Designing a minibinder for RepB

The target is the bacterial plasmid replication protein RepB, or one domain of it.

Target sequence: MRLKMLKELFSAGVLRGATVIPSGNDQSAWKLMVHKLSGESVAVTVAAKPEDKIYIRLNAALMDAHRLGFRDVAVQLPEEFEREDSQRTGPLR

Starting binder: DDDRLTLEELLEEMILAAGNDPEFRRDAEALLREYRANPGARREVLEEAWRAVERAIRRARESGISTDILAVFHRILLRQLREEEEAEARQ

Every structure and binding outcome described here is a computational prediction, not a measurement.

The first candidate is E13A/I69V. Glu13, in the binder's first helix, forms a salt bridge and a backbone hydrogen bond with target Arg2 and lies against target Met5. Ile69, in the fourth helix, touches target Leu9. The pair is predicted to be severely damaging, leaving no reliable binding pose. Alanine cannot make either polar bond, a plausible cause, though the changes are not tested separately here.

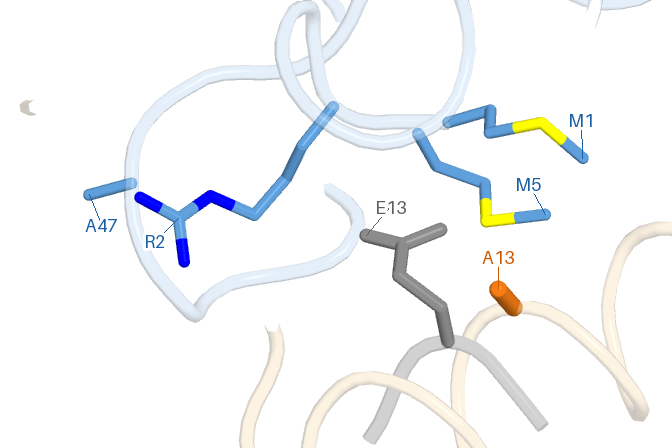
E13A beside target Met1, Arg2 and Met5, with the old side chain in gray, the new one in orange and target residues in blue. Here and below, any dashes link polar atoms that lie close in one sampled model; the text counts only contacts that most of the models share.

Next, again from the starting design, is R4K/E12K/R79V. Binder Arg4 grazes target Lys4, while Glu12 and Arg79 form salt bridges with target Arg2 and Glu8, respectively. The predicted damage is severe, and the binder has no dependable placement. Both charge pairs are removed, and the new Lys12 may repel target Arg2.

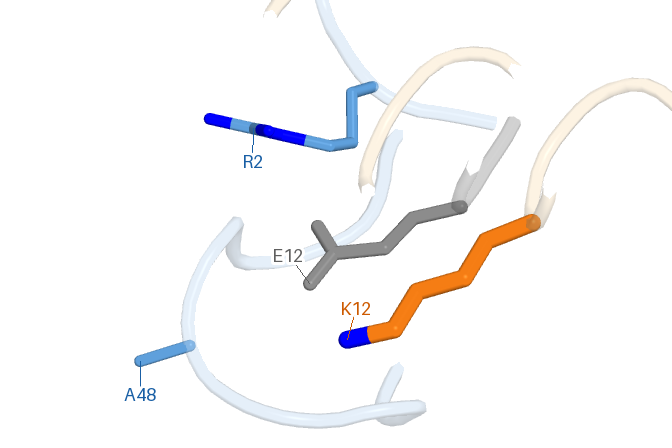
E12K with target Arg2 and Ala48.

In L5T/D68Q/I69L, the first change falls in the binder's opening loop, where Leu5 rests against target Lys4 and Met5. Asp68 touches target Val14, and Ile69 touches target Leu9. This candidate is predicted to be highly damaging, with no trustworthy complex. Threonine is smaller and more polar than leucine and may cover Met5 poorly, but any of the changes could contribute.

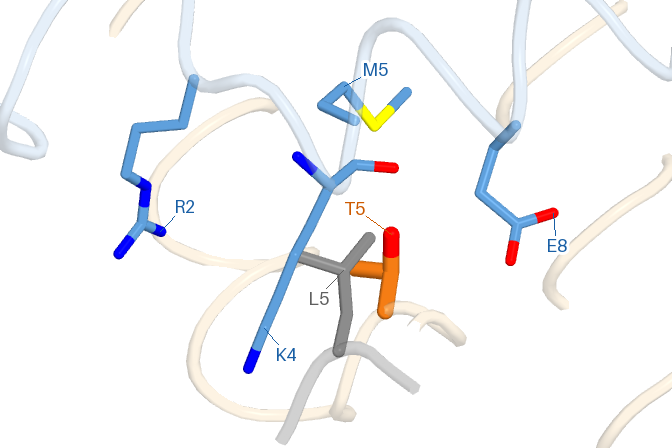
L5T near target Arg2, Lys4, Met5 and Glu8.

W50V replaces a tryptophan in the binder's third helix that has no lasting contact with RepB. The change is predicted to be advantageous, giving a new best design so far. Val50 also stays off the target. Elsewhere, Leu5 reaches target Arg2, Glu9 gains a salt bridge to it, and Glu13 meets target Met1, while Asp3 loses its bridge to target Arg67. The effect seems indirect, perhaps through how the binder's helices settle together.

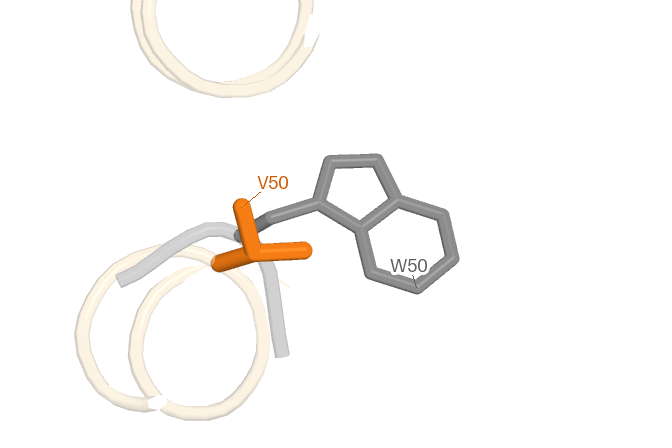
W50V, with no target residue close enough to draw.

With Val50 in place, R75E reverses a charge in the fourth helix, where Arg75 only brushes target Ala12. The swap is predicted to be tolerated, without gain, and is not kept. Glu75 makes no persistent contact, although Glu9 now leans on target Lys4. The charge at this edge position appears to matter little.

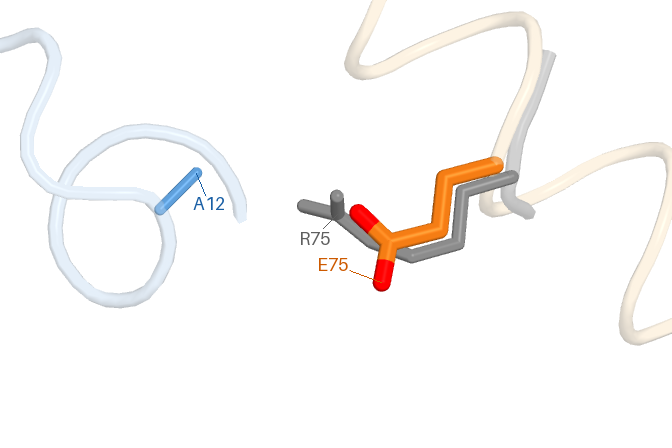
R75E near target Ala12.

L16M/I69V alters two hydrophobic residues: Leu16, in the first helix, touches target Pro50, and Ile69 touches target Leu9 and Lys36. The pair is predicted to be advantageous, and both changes are carried forward. Met16 reaches target Thr45 as well as Pro50, perhaps because it is longer and more flexible, and Val69 keeps the isoleucine's partners. Neither can be credited alone, but since valine is acceptable here, E13A becomes the likelier cause of the first candidate's result.

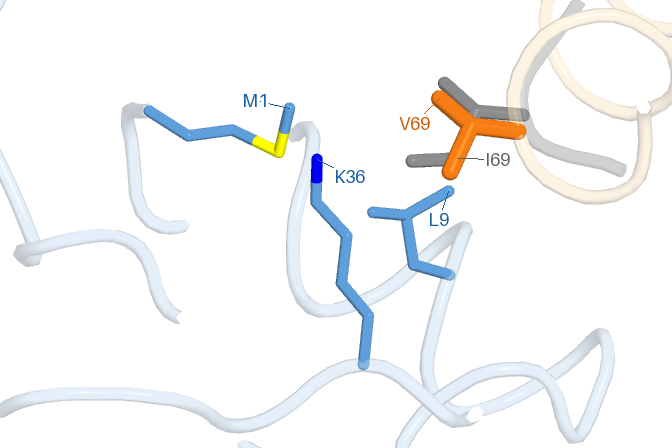
I69V among target Met1, Leu9 and Lys36.

E12R/E13G changes two glutamates that form salt bridges with target Arg2. Glu13 also bonds to that residue's backbone and touches target Met1 and Met5. Severe damage is predicted, and no credible pose emerges. Arginine probably repels Arg2, while glycine offers no side chain and tends to weaken a helix.

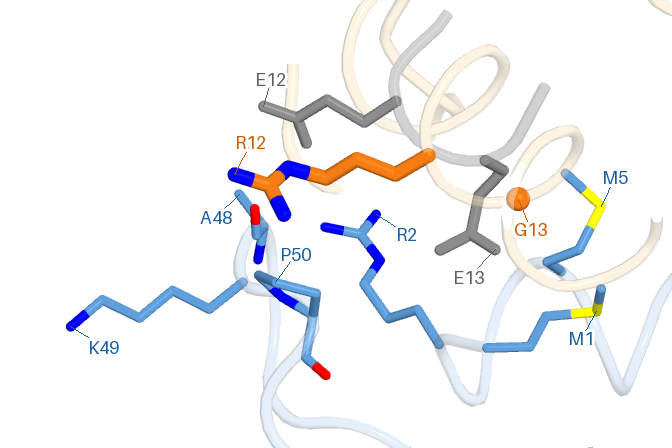
E12R/E13G with target Met1, Arg2, Met5 and Ala48 to Pro50.

E12S/V72I involves Glu12, paired with target Arg2, and Val72, which sits in the fourth helix against target Glu8 and Leu9. The combination is predicted to be very damaging, leaving the binder's position uncertain. Serine cannot supply the negative charge, and isoleucine's extra carbon may crowd a snug site. Either could be responsible.

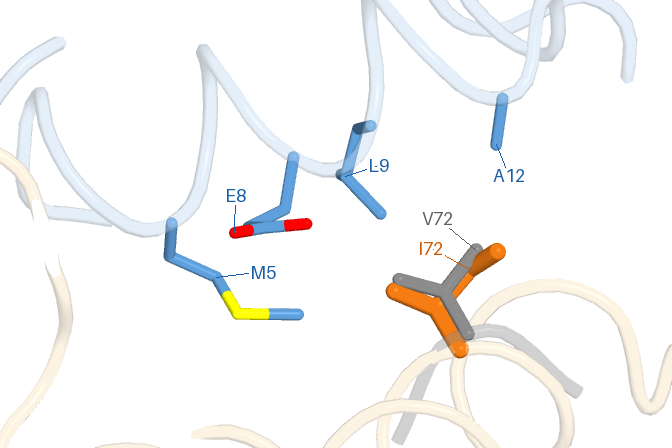
V72I facing target Met5, Glu8, Leu9 and Ala12.

V69K acts on the binder valine lying against target Leu9 and Lys36. By itself it is predicted to be severely damaging, and the complex can no longer be modelled reliably. A long, positive side chain probably suits neither the nonpolar leucine nor the like-charged lysine.

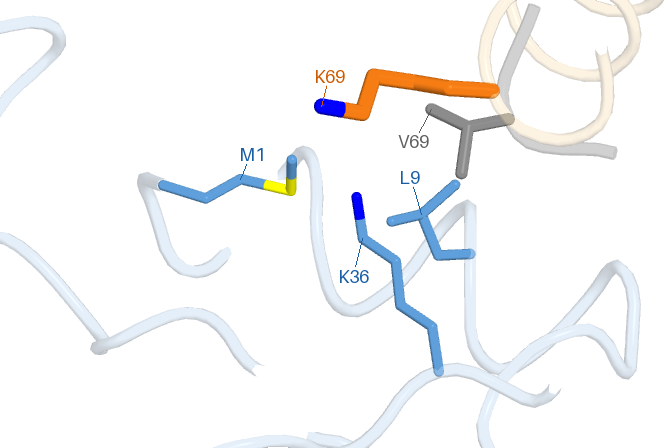
V69K with target Met1, Leu9 and Lys36.

P22E replaces a proline in the binder's second helix that makes no regular contact with the target. The prediction is that it is tolerated, with no benefit, so Pro22 stays. The glutamate finds no partner on RepB either, which probably explains the lack of effect.

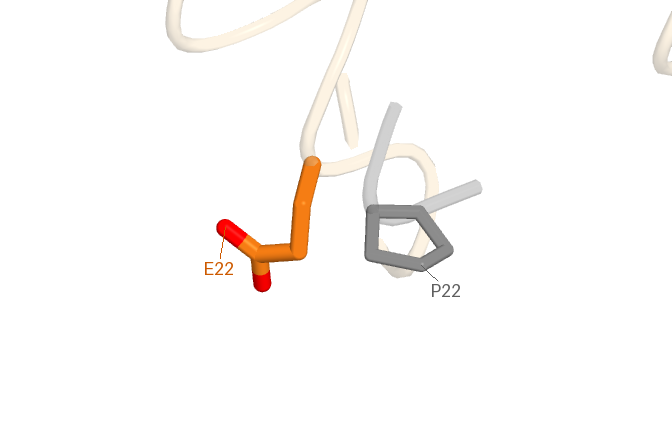
P22E, with no target residue within drawing range.

A87R lies near the end of the fourth helix, where Ala87 has no stable target contact. It is predicted to be tolerated, and the best design so far stands. Even the much longer arginine does not engage RepB, suggesting that this end of the helix is outside the interface.

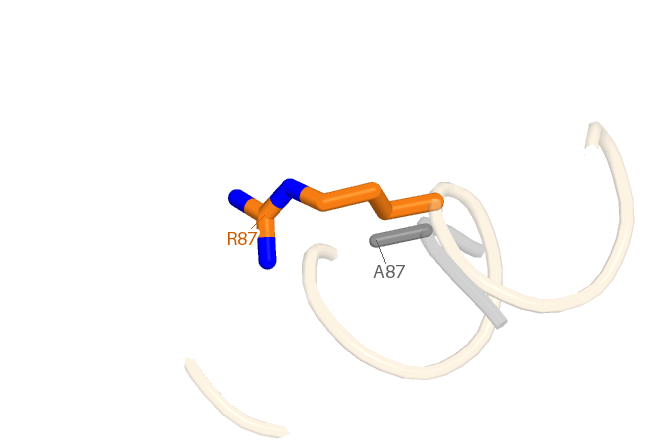
A87R, with no target residue near enough to show.

The next candidate is E9W/E13P/I76L. In the first helix, Glu9 forms salt bridges with target Arg2 and Lys4, and Glu13 holds Arg2 by both side chain and backbone. Ile76, in the fourth helix, touches target Met5 and Glu8. Together the changes are predicted to be highly damaging, and no convincing pose remains. Losing both acids is a likely cause, and proline may also distort the helix. The part played by Leu76 is unknown.

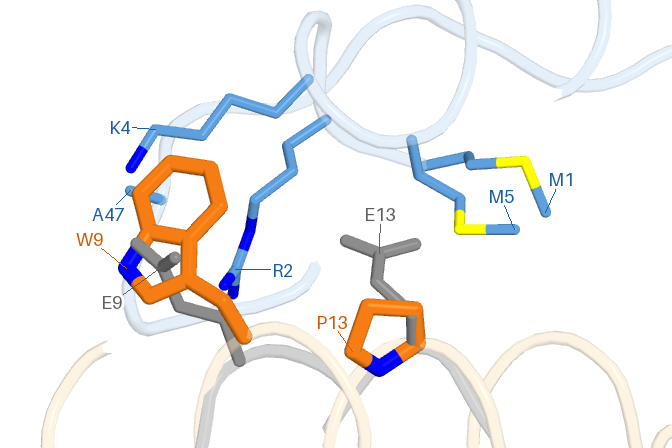
E9W/E13P laid onto the earlier design's pose, with target Met1, Arg2, Lys4 and Met5.

L5W/E12A changes Leu5, now resting against target Arg2, Lys4 and Met5, along with Glu12, a charge partner of Arg2. Heavy damage is predicted, with no dependable docking arrangement. Tryptophan may be too bulky for the leucine's place, and alanine gives up the salt bridge.

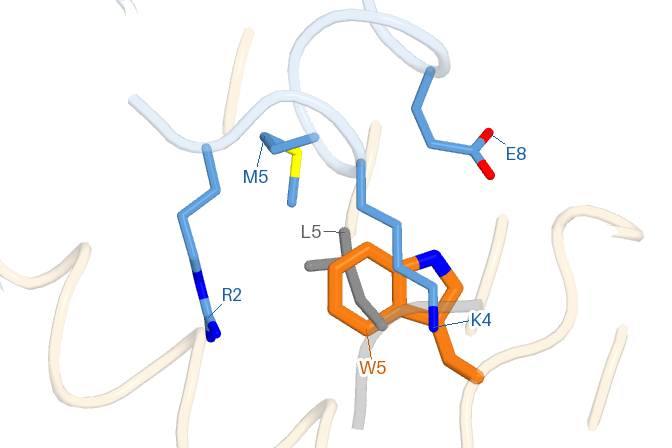
L5W beside target Arg2, Lys4, Met5 and Glu8.

L5F/V72M changes the same leucine together with Val72, the neighbor of target Glu8 and Leu9. This candidate is predicted to be severely damaging and yields no reliable complex. Both replacements are hydrophobic and the charges are untouched, so size or shape is the probable problem, at one site or both.

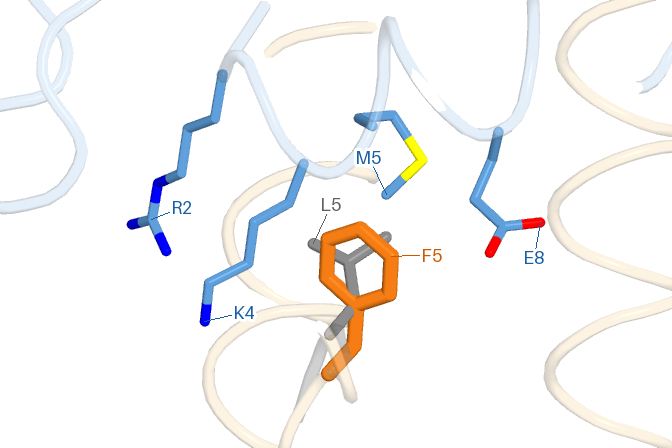
L5F beside target Arg2, Lys4, Met5 and Glu8.

In R4E/M16A, binder Arg4 starts out only skimming target Lys4, while Met16 lies against target Thr45 and Pro50. The pair is predicted to be damaging, though less so than the last candidate, and is dropped. Glu4 still only skims Lys4, Ala16 loses hold of the target, and Glu9 loses its salt bridge to target Arg2. Position 16 probably needs more reach than alanine has, though the charge reversal may contribute.

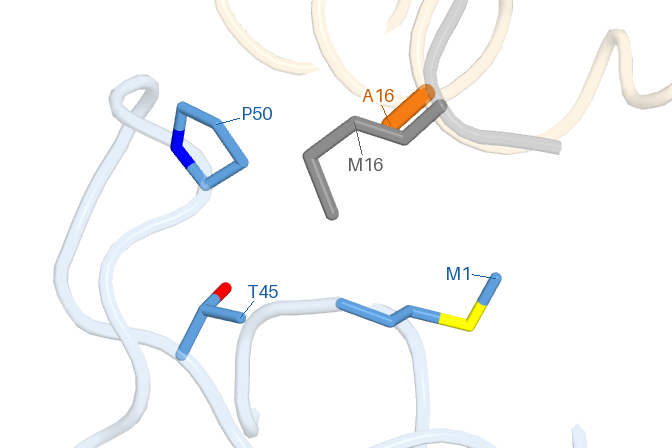
M16A with target Met1, Thr45 and Pro50.

D2P/F73M/I76V spans the opening loop and fourth helix. Asp2 has slight contact with target Lys4, Phe73 touches target Met5, and Ile76 touches target Met5 and Glu8. The set is predicted to be advantageous and becomes the best design so far. Position 2, now proline, makes a backbone hydrogen bond with Lys4. Met73 keeps Met5, and Val76 keeps only Glu8. Elsewhere, Glu9 lies along target Lys4 and Met16 reaches target Ala48 and Lys49, while Asp68 leaves target Val14 and Val69 leaves target Lys36. Proline may steady the loop, and slimmer side chains may let the helix seat better, but their shares cannot be separated.

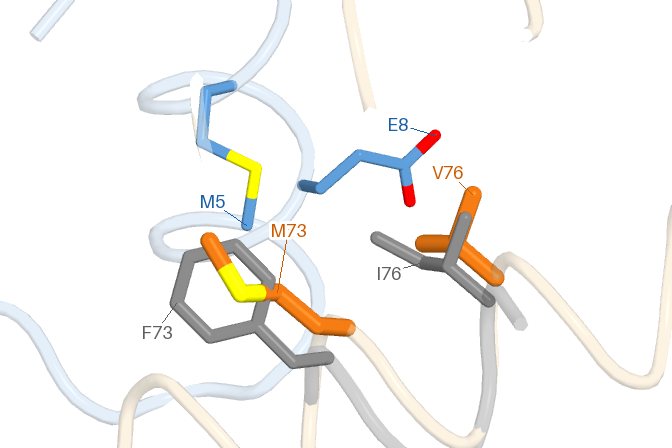
F73M/I76V facing target Met5 and Glu8.

From this design comes L5I/E9S. Leu5 touches target Lys4 and Met5, and Glu9 forms salt bridges with target Arg2 and Lys4. The result is predicted to be very damaging, with no trustworthy placement of the binder. Short, neutral serine cannot replace those bridges, which makes it a natural suspect.

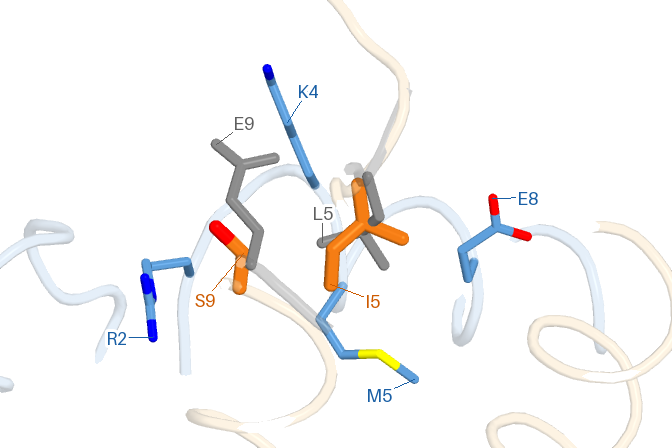
L5I/E9S with target Arg2, Lys4, Met5 and Glu8.

D3S/L5I pairs the same change at Leu5 with one at the loop residue Asp3, which forms salt bridges with target Lys7 and Arg67. This pair is predicted to be advantageous and is kept. Ile5 retains target Lys4 and Met5, Ser3 merely brushes Lys4, and binder Arg4 loses a backbone hydrogen bond to Lys4. These contacts do not explain the gain. Isoleucine's success here does point to E9S as the harmful change in the previous candidate.

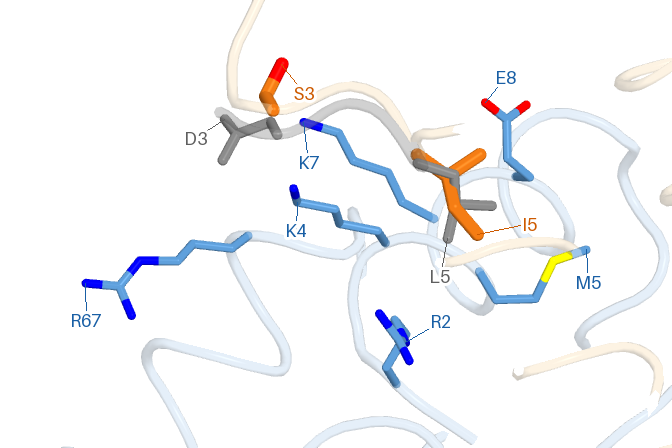
D3S/L5I with target Lys4, Met5, Lys7 and Arg67.

S3D returns aspartate to the position where Ser3 brushes target Lys4. It is predicted to be tolerated, with no real difference, so serine stays. Asp3 recovers the salt bridge to target Lys7, which apparently adds little. This suggests that the preceding gain comes mainly from L5I, perhaps through a better fit.

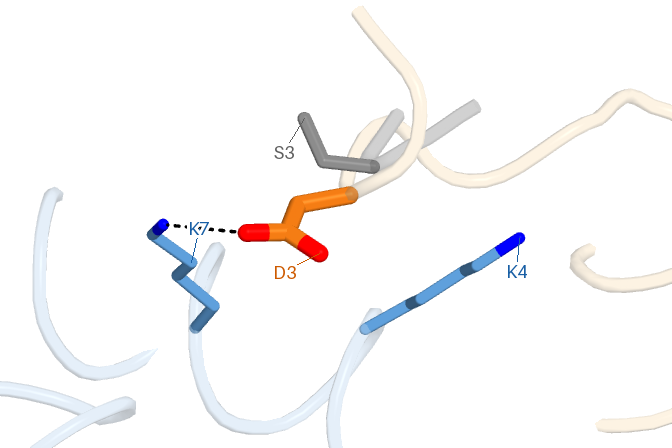
S3D near target Lys4 and Lys7.

The best design overall carries D2P/D3S/L5I/L16M/W50V/I69V/F73M/I76V. It has a confidently modelled interface and is predicted to be far better than the start.

Final binder: DPSRITLEELLEEMIMAAGNDPEFRRDAEALLREYRANPGARREVLEEAVRAVERAIRRARESGISTDVLAVMHRVLLRQLREEEEAEARQ

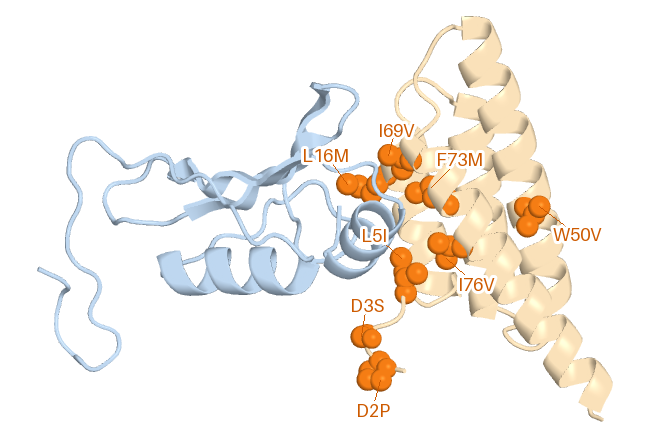
The final complex, with the target in pale blue, the binder in pale orange and side chains that differ from the start as orange spheres.

The predictions favor a binder that surrounds target Arg2 with acids. Glu9, Glu12 and Glu13 all form salt bridges with it, Glu9 also pairs with target Lys4, and Glu13 bonds to the Arg2 backbone. Every candidate that removes one of these glutamates fares far worse, though always alongside other changes. In the final model, Arg79 also pairs with target Glu8, and Asp68 with target Lys36.

They also favor moderately sized hydrophobic side chains over the target's first residues and adjoining helix. Ile5 and Met73 meet target Met5, Val72 sits among target Met5, Glu8, Leu9 and Ala12, Val76 meets target Glu8, and Val69 ends up against target Met1. Met16 has the length to reach target Pro50, and Pro2 holds target Lys4 through a backbone hydrogen bond.

The clearest thing to avoid is lysine at binder position 69. Combined changes also argue against aromatic residues or threonine at 5, larger residues at 72 and alanine at 16. Positions 3, 22, 75 and 87 accept the alternatives tried, while the predicted benefit of valine at 50 shows that a residue away from the interface can still matter.